Side-chain changes in a minibinder against a Clostridium botulinum activating protein

A site made mostly of loops presents a binder with mixed chemistry: nonpolar side chains, charged groups and exposed backbone lie side by side, and any polar group that loses its water needs a new partner. The site here belongs to the anaerobic ribonucleoside-triphosphate reductase-activating protein of Clostridium botulinum, and the binder is a helical protein of 78 residues. All structures and binding changes are computational predictions, not observations.

Target sequence, possibly one domain of the protein: MNKVSILDFDINNGEGVRVSLWVAGCPHECDGCHNECYWDKTVGKEFTYKDSNKIIDLLEKDISKDFSILGGEPLAPYNIDTVTELCKQIKFKYLNKNIWIWTGYQYENFKDKEIMKYIDVLIDGKFIKELYDRELKWRGSSNQRIIDVQKSLQQGKVVLYDC

Starting binder: SRTARLLMRVIREYSHERPSPQEIIELLREAGVSEADIALAEAAREEVLREAEEAGNHNPDDIRQDFAKRVYDEFKDQ

Modelled complex:
């Protein structure tokens, strides 16, 4: 997995102040995508244990910060294993920190994946340029959903996050 | 510092409202932030707006982000 950036103070990608990880590689190539520079999985630098330690240190320094993963596609085949391990490490260390992930995939196709055990909110669905609305919270187009992952797993159906 | 903690609380409580830098300053004042710290936050607002104008960037989300980070960095180590 390659990372493009780690932001230590992000207020635009989830509730509150977050540390955000921006991964490289996106197989979706949505028309009008705001993050075209992230499509190539070889951009940025290799994500290593040093990056995991930096993220954990940033989260430790401020108890009120939570964590977001976005950029390209965090759940792509070349990213999902590293993203899953990182989320697992964060949740084992910080039970109360929440994790938000943006994906162009759909919840229903990933609901049985290990990653779903460790994330609180999933913004799912491809960006659709014709459905763009600047007033939408946390998502680019109205087809995308803001999903409470743990409630959805518990109830066996999609439960939208109350925001 | 107390000002940094109040900023973090304001951002969390009002995340869905996407407040402008001026609105964040008003919320900090209502939360009891000192006038000295408010003056520093107002200076940060002016600086961020100047930089955004120079860059031709009028995106409210970018401006709010740059403002909030600058205020946080000002007070995080106090």

Each design is made from the best one so far, the incumbent, and compared with it. Changes carry forward only when a design becomes the incumbent. Residues are the binder's unless marked as the target's.

Q22E/D62E alters positions in helices 2 and 4 that have no steady contact with the target. The pair is predicted to make the binder looser than the starting design. Neither glutamate finds a partner, and R12 loses its hydrogen bond to the backbone of target S64. Contacts at the changed positions do not explain the result.

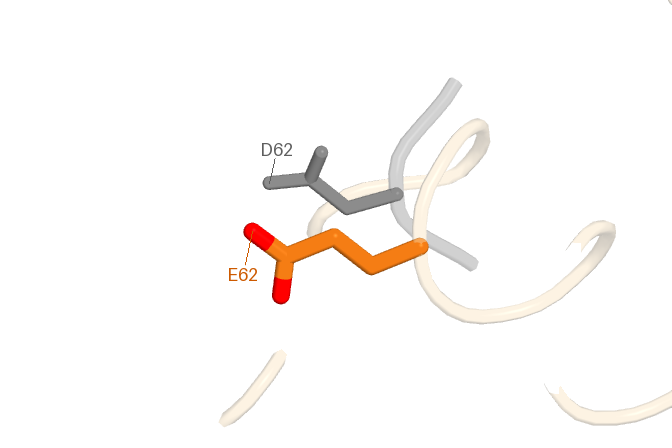
D62E, with the old side chain gray and the new one orange; target residues, blue in the close-ups, are here too distant to be drawn. Throughout, dashed lines are the polar contacts of just the one model drawn; the description keeps to bonds found in a majority of the models.

R12K/A68D replaces a helix 1 arginine that touches target G16, bonds to the target S64 backbone and pairs with target D66, along with a helix 4 alanine resting on target F9. With these changes, affinity is expected to decrease sharply. The variant cannot be placed reliably on the target. A carboxylate beside a phenyl ring and the loss of arginine's branched hydrogen-bonding group are both plausible causes.

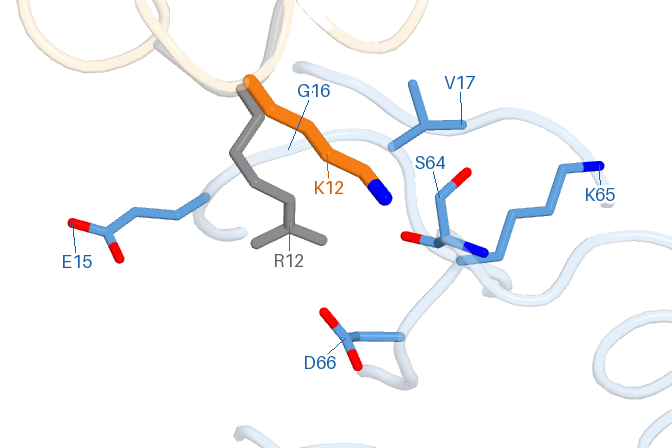
R12K, laid onto the earlier design's pose, with target E15, G16, S64 and D66.

Q65S/K69E acts on helix 4, where Q65 lies against target I11 and bonds to the backbone of target F9 and I11, while K69 touches target F9 and forms a salt bridge with target D8. This variant's predicted affinity sinks below the incumbent's. Both positions keep their packing but lose their polar links. Serine is presumably too short to reach the backbone, and glutamate may repel target D8.

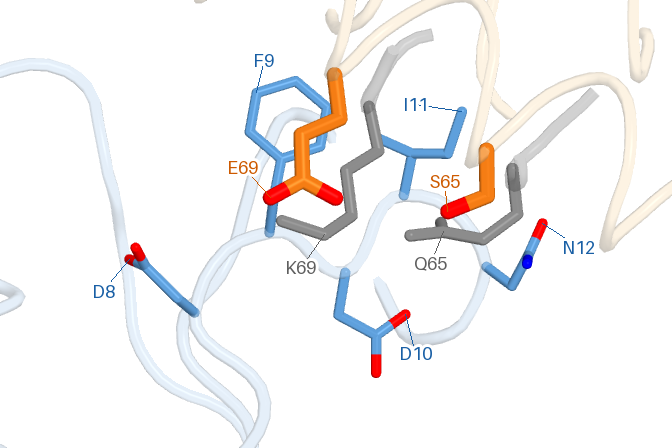
Q65S/K69E with target D8, F9 and I11.

M8Q/S15T changes helix 1, where M8 contacts target V17 and S64, and S15 touches target E15 and W138 and bonds to the target G16 backbone. Afterward, the binder is predicted to bind more loosely. Q8 gains hydrogen bonds to target D62 and S64, but T15 leaves target W138 and binder I11 leaves target G16. The new bonds may not repay the cost of stripping water from an amide.

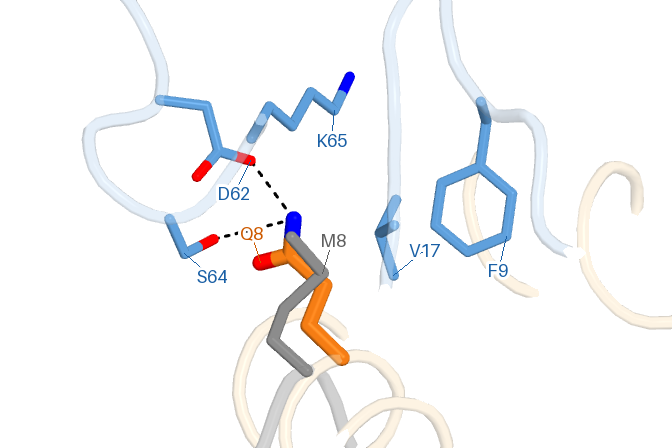
M8Q with target V17, D62 and S64.

R12H/A68V returns to the arginine paired with target D66 and the alanine on target F9. It is expected to make a much looser binder. H12 only grazes target G16, without the salt bridge or hydrogen bond, while V68 reaches target F9 and I11. Histidine probably lacks the necessary reach and charge, though valine may also crowd the interface.

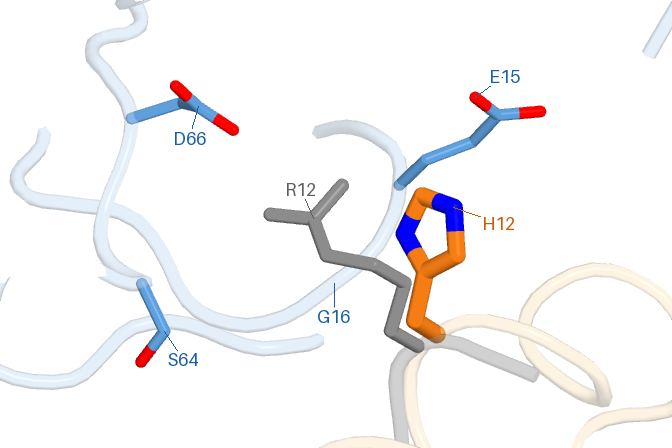
R12H with target E15, G16, S64 and D66.

S15F/P60Y puts aromatic rings in place of the serine bonded to target G16 and a proline that just brushes target R134. Affinity is predicted to decrease. F15 still touches target E15 and W138 but has no hydroxyl for the backbone bond, Y60 makes no lasting contact, and R12 loses target G16 and D66. The ring at position 15 may displace this part of helix 1.

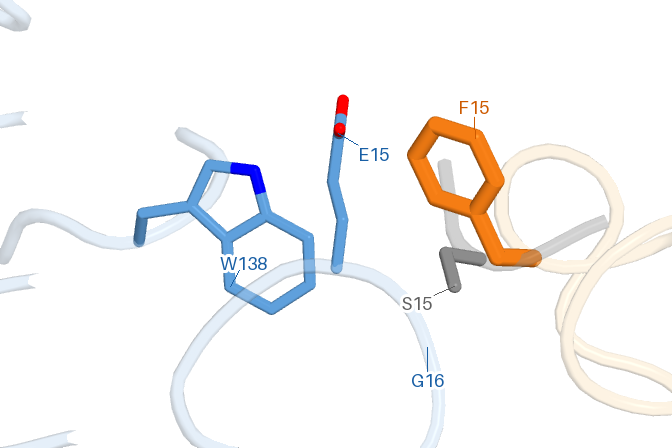
S15F with target E15, G16 and W138.

S15L/R18V changes the same serine and a loop arginine that bonds to the backbone of target R134 and L136, despite the like charge of the former. The variant's computed affinity falls far below the incumbent's. L15 scarcely reaches target E15 and W138, and V18 settles against target I11. Neither nonpolar side chain can replace the lost hydrogen bonds, a likely source of the drop.

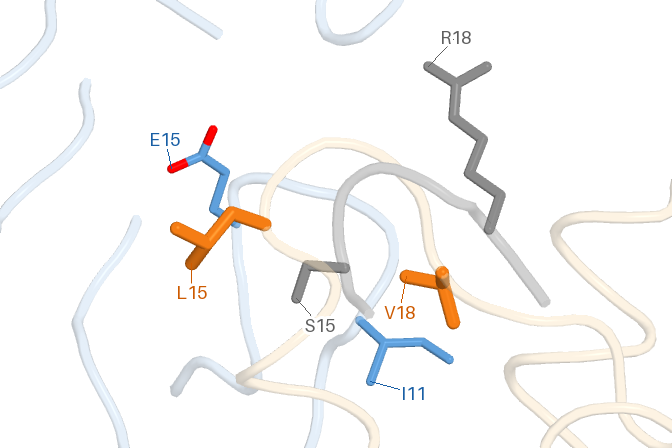
S15L/R18V with target I11 and E15, the old binder laid onto the new pose.

A68D/K69M alters two residues on target F9, the lysine also pairing with target D8. After these changes, the binder is expected to bind much more loosely. D68 sits against target F9 and I11, M69 keeps only the packing, and R12 and R64 lose hydrogen bonds to target S64 and N12, respectively. Burying a charge against nonpolar side chains is probably costly, consistent with the earlier A68D design, although neither isolates that change.

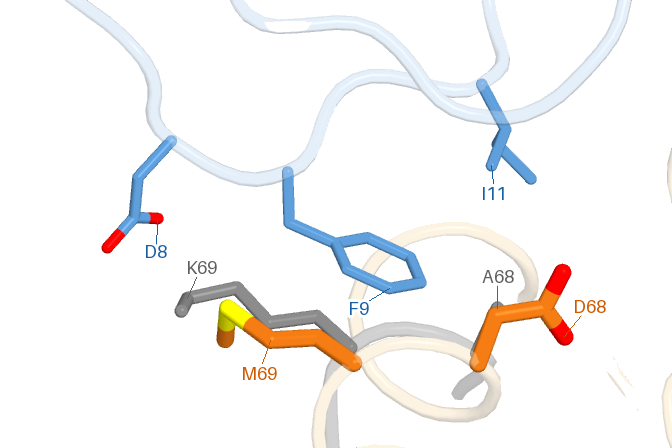
A68D/K69M with target D8, F9 and I11.

R12T/A68V swaps the arginine that spans target G16, S64 and D66 for threonine, again with valine replacing the alanine on target F9. This is predicted to make the binder far looser. T12 hardly meets target G16, V68 adds contact with target I11, and Q65 no longer lies against that residue. A short side chain at position 12 again appears inadequate, but the shared valine could also be responsible.

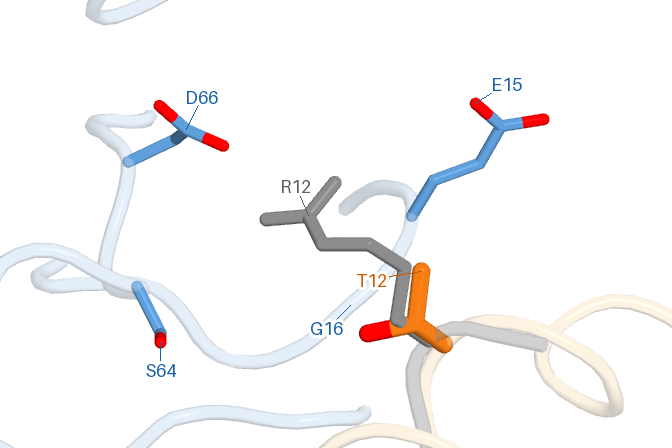
R12T with target E15, G16, S64 and D66.

I24M/Q65N changes a helix 2 residue with no steady target contact and shortens the glutamine bonded to the backbone of target F9 and I11. Affinity is expected to increase, and this design becomes the incumbent. N65 retains the glutamine's contacts, M24 lightly touches target I11, and D61 gains packing against target N12. The shorter amide may make the same bonds with less flexibility to lose, though methionine's share cannot be separated.

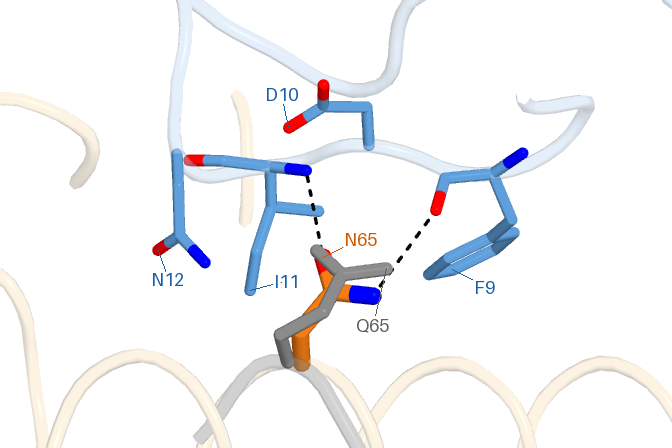
Q65N with target F9, D10, I11 and N12.

N65Y/K69I replaces that backbone-bonding asparagine and the lysine on target D8 and F9. The variant's modelled affinity sinks far below the new incumbent's. Y65 lies against target F9 and D10, and I69 against target F9, but the backbone bonds and salt bridge are gone. Added bulk seems a poor substitute for a well-placed amide.

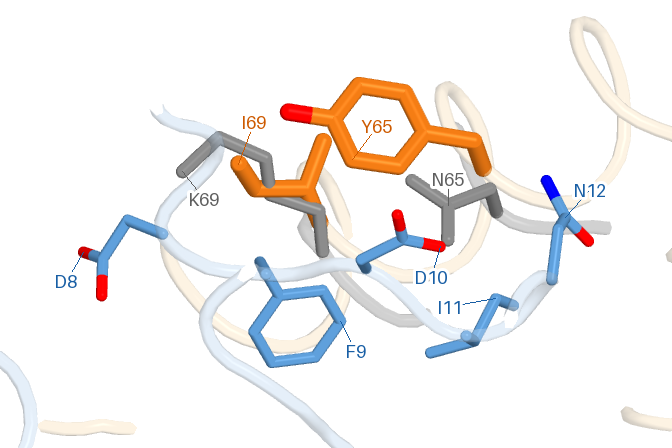
N65Y/K69I with target D8, F9, D10 and I11.

R18T/D61H changes the loop arginine, now bonded to the target R134 backbone, and an aspartate that touches target N12 and bonds to it through its own backbone. The binder is then predicted to bind much more loosely. H61 preserves those contacts, but T18 moves to target I11, and R64 loses target I11 and N12. Losing the loop's anchor, or an acid that may position R64, could account for this.

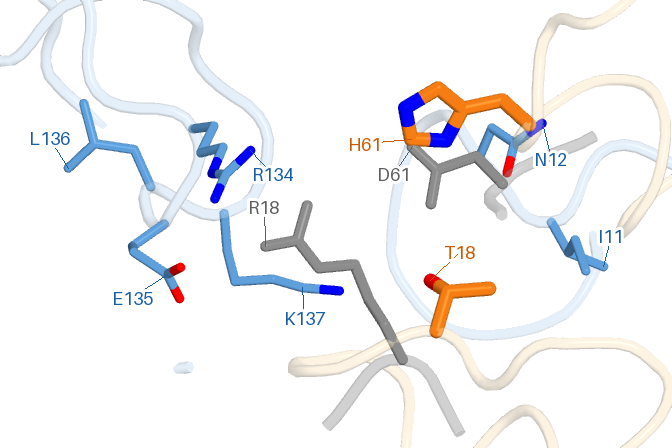
R18T/D61H with target I11, N12, R134 and K137.

A4V/E17L alters two helix 1 residues that have no steady target contact. It is predicted to make a tighter binder, and both changes join I24M/Q65N in the incumbent. Neither new residue engages the target, yet the interface shifts: M8 trades target S64 for target I63, R12 leaves target G16 and D66 to pair with target E15, and S15 bonds to the target I11 backbone. The effect is presumably indirect, perhaps through how helix 1 sits; the contacts do not settle it.

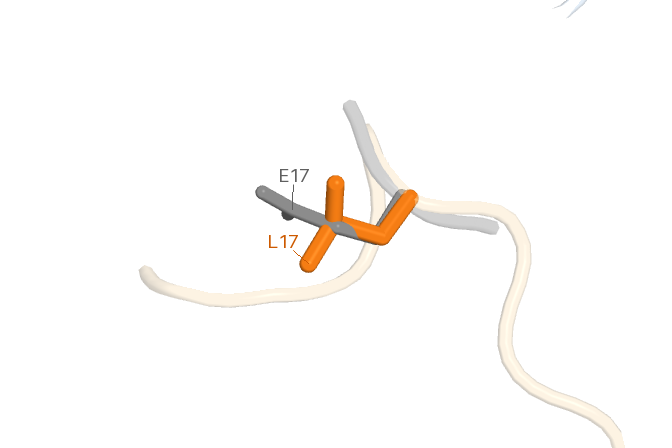
E17L, the old binder laid onto the new pose, with no target residue near enough to draw.

A68M/K76N enlarges the alanine, now against target F9 and I11, and replaces a lysine that skims target D62. Affinity is expected to decrease greatly. M68 touches the same two residues and N76 has no steady partner, while M8, M24 and N65 lose packing against target I63, I11 and D10, respectively. Methionine may wedge the surfaces apart, which fits the large predicted losses in designs with valine or aspartate here.

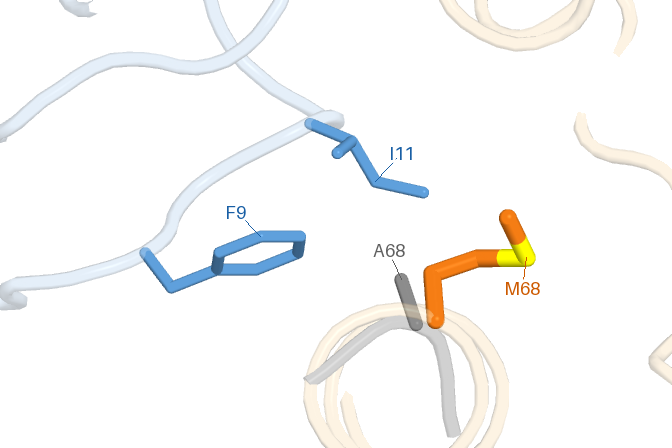
A68M with target F9 and I11.

K69W/Y72K changes a lysine that now touches only target F9, and a tyrosine that contacts target F9, D62 and I63 and bonds to the target D62 backbone. This variant's computed affinity drops far below the incumbent's. The binder adopts a different pose, with W69 against target F9, I11 and V17 and bonded to the target F9 backbone, and K72 out of steady contact. The new ring apparently cannot compensate for the one removed.

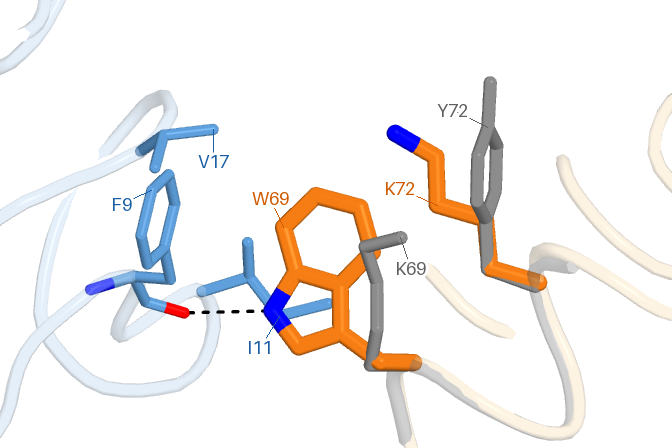
K69W/Y72K with target F9, I11 and V17, the old binder laid onto the new pose.

R18K/Y72R replaces the same tyrosine and the loop arginine, which now only brushes target R134 and L136. After these changes, the binder is expected to bind more loosely. K18 has no steady contact, while R72 touches target F9 and pairs with target D62, and K69 regains target D8. These salt bridges seem worth less than the tyrosine's broader packing and backbone bond, although R18K may contribute.

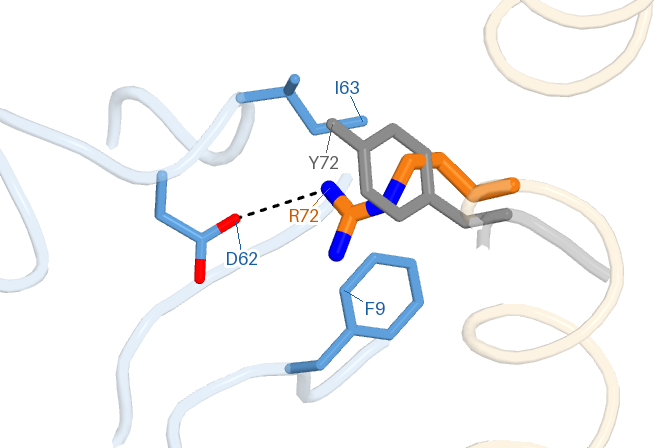
Y72R with target F9, D62 and I63.

I11L/N65H changes binder I11, which lies against target I11, G16 and V17, and N65, which now touches target D10 and bonds to target N12 and the target I11 backbone. The pair is predicted to make a much looser binder. L11 loses target G16, H65 turns to target F9 and its backbone, and R12 reverts from target E15 to target D66. Both positions may depend on exact side-chain shape.

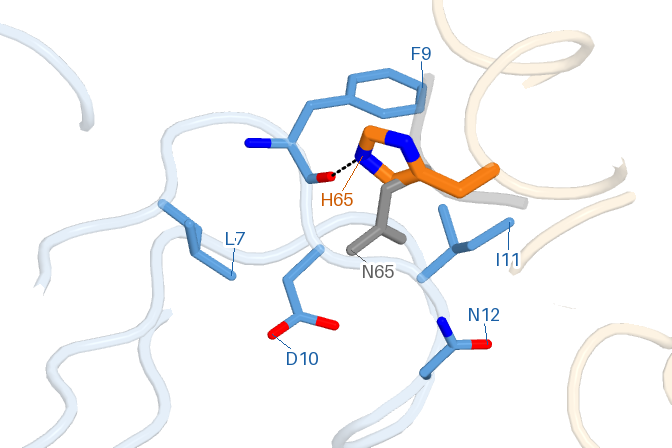
N65H with target F9, D10, I11 and N12.

The best design overall carries A4V/E17L/I24M/Q65N. Its interface is modelled with confidence, and it is predicted to bind far more tightly than the starting design.

Final binder: SRTVRLLMRVIREYSHLRPSPQEMIELLREAGVSEADIALAEAAREEVLREAEEAGNHNPDDIRNDFAKRVYDEFKDQ

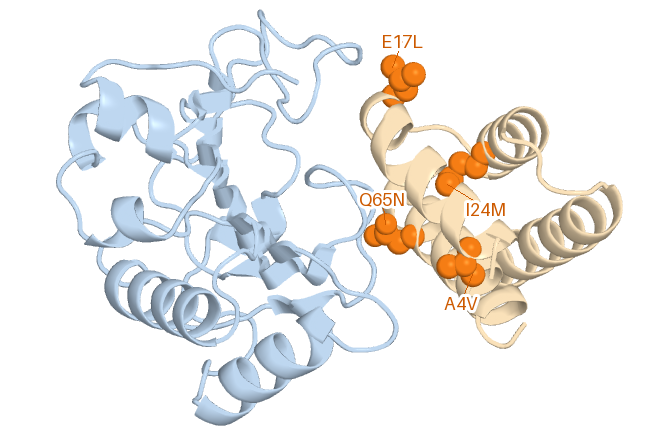
The final complex, with the target pale blue, the binder pale orange and the side chains that differ from the start as orange spheres.

The predictions favor a binder that covers target F9, I11 and V17 with closely fitted side chains and hydrogen-bonds to the surrounding loops. Because the changes come in pairs, preferences at single positions are inferences. On helix 1, the favored residues are nonpolar M8 and I11, a long cationic R12 able to reach a target acid, and a small hydrogen-bonding S15, with H16 against target K137 and W138. On helix 4, they are D61 and R64 at target N12, a short amide at position 65, alanine at 68, and K69 and an aromatic Y72 over target F9.

The predictions also favor keeping R18, placing M24 against target I11, and using nonpolar V4 and L17 outside the contact surface. They disfavor bulk or charge at position 68, shorter residues at 12, larger ones at 15, rings at 65, and the exchange of Y72 for a cation.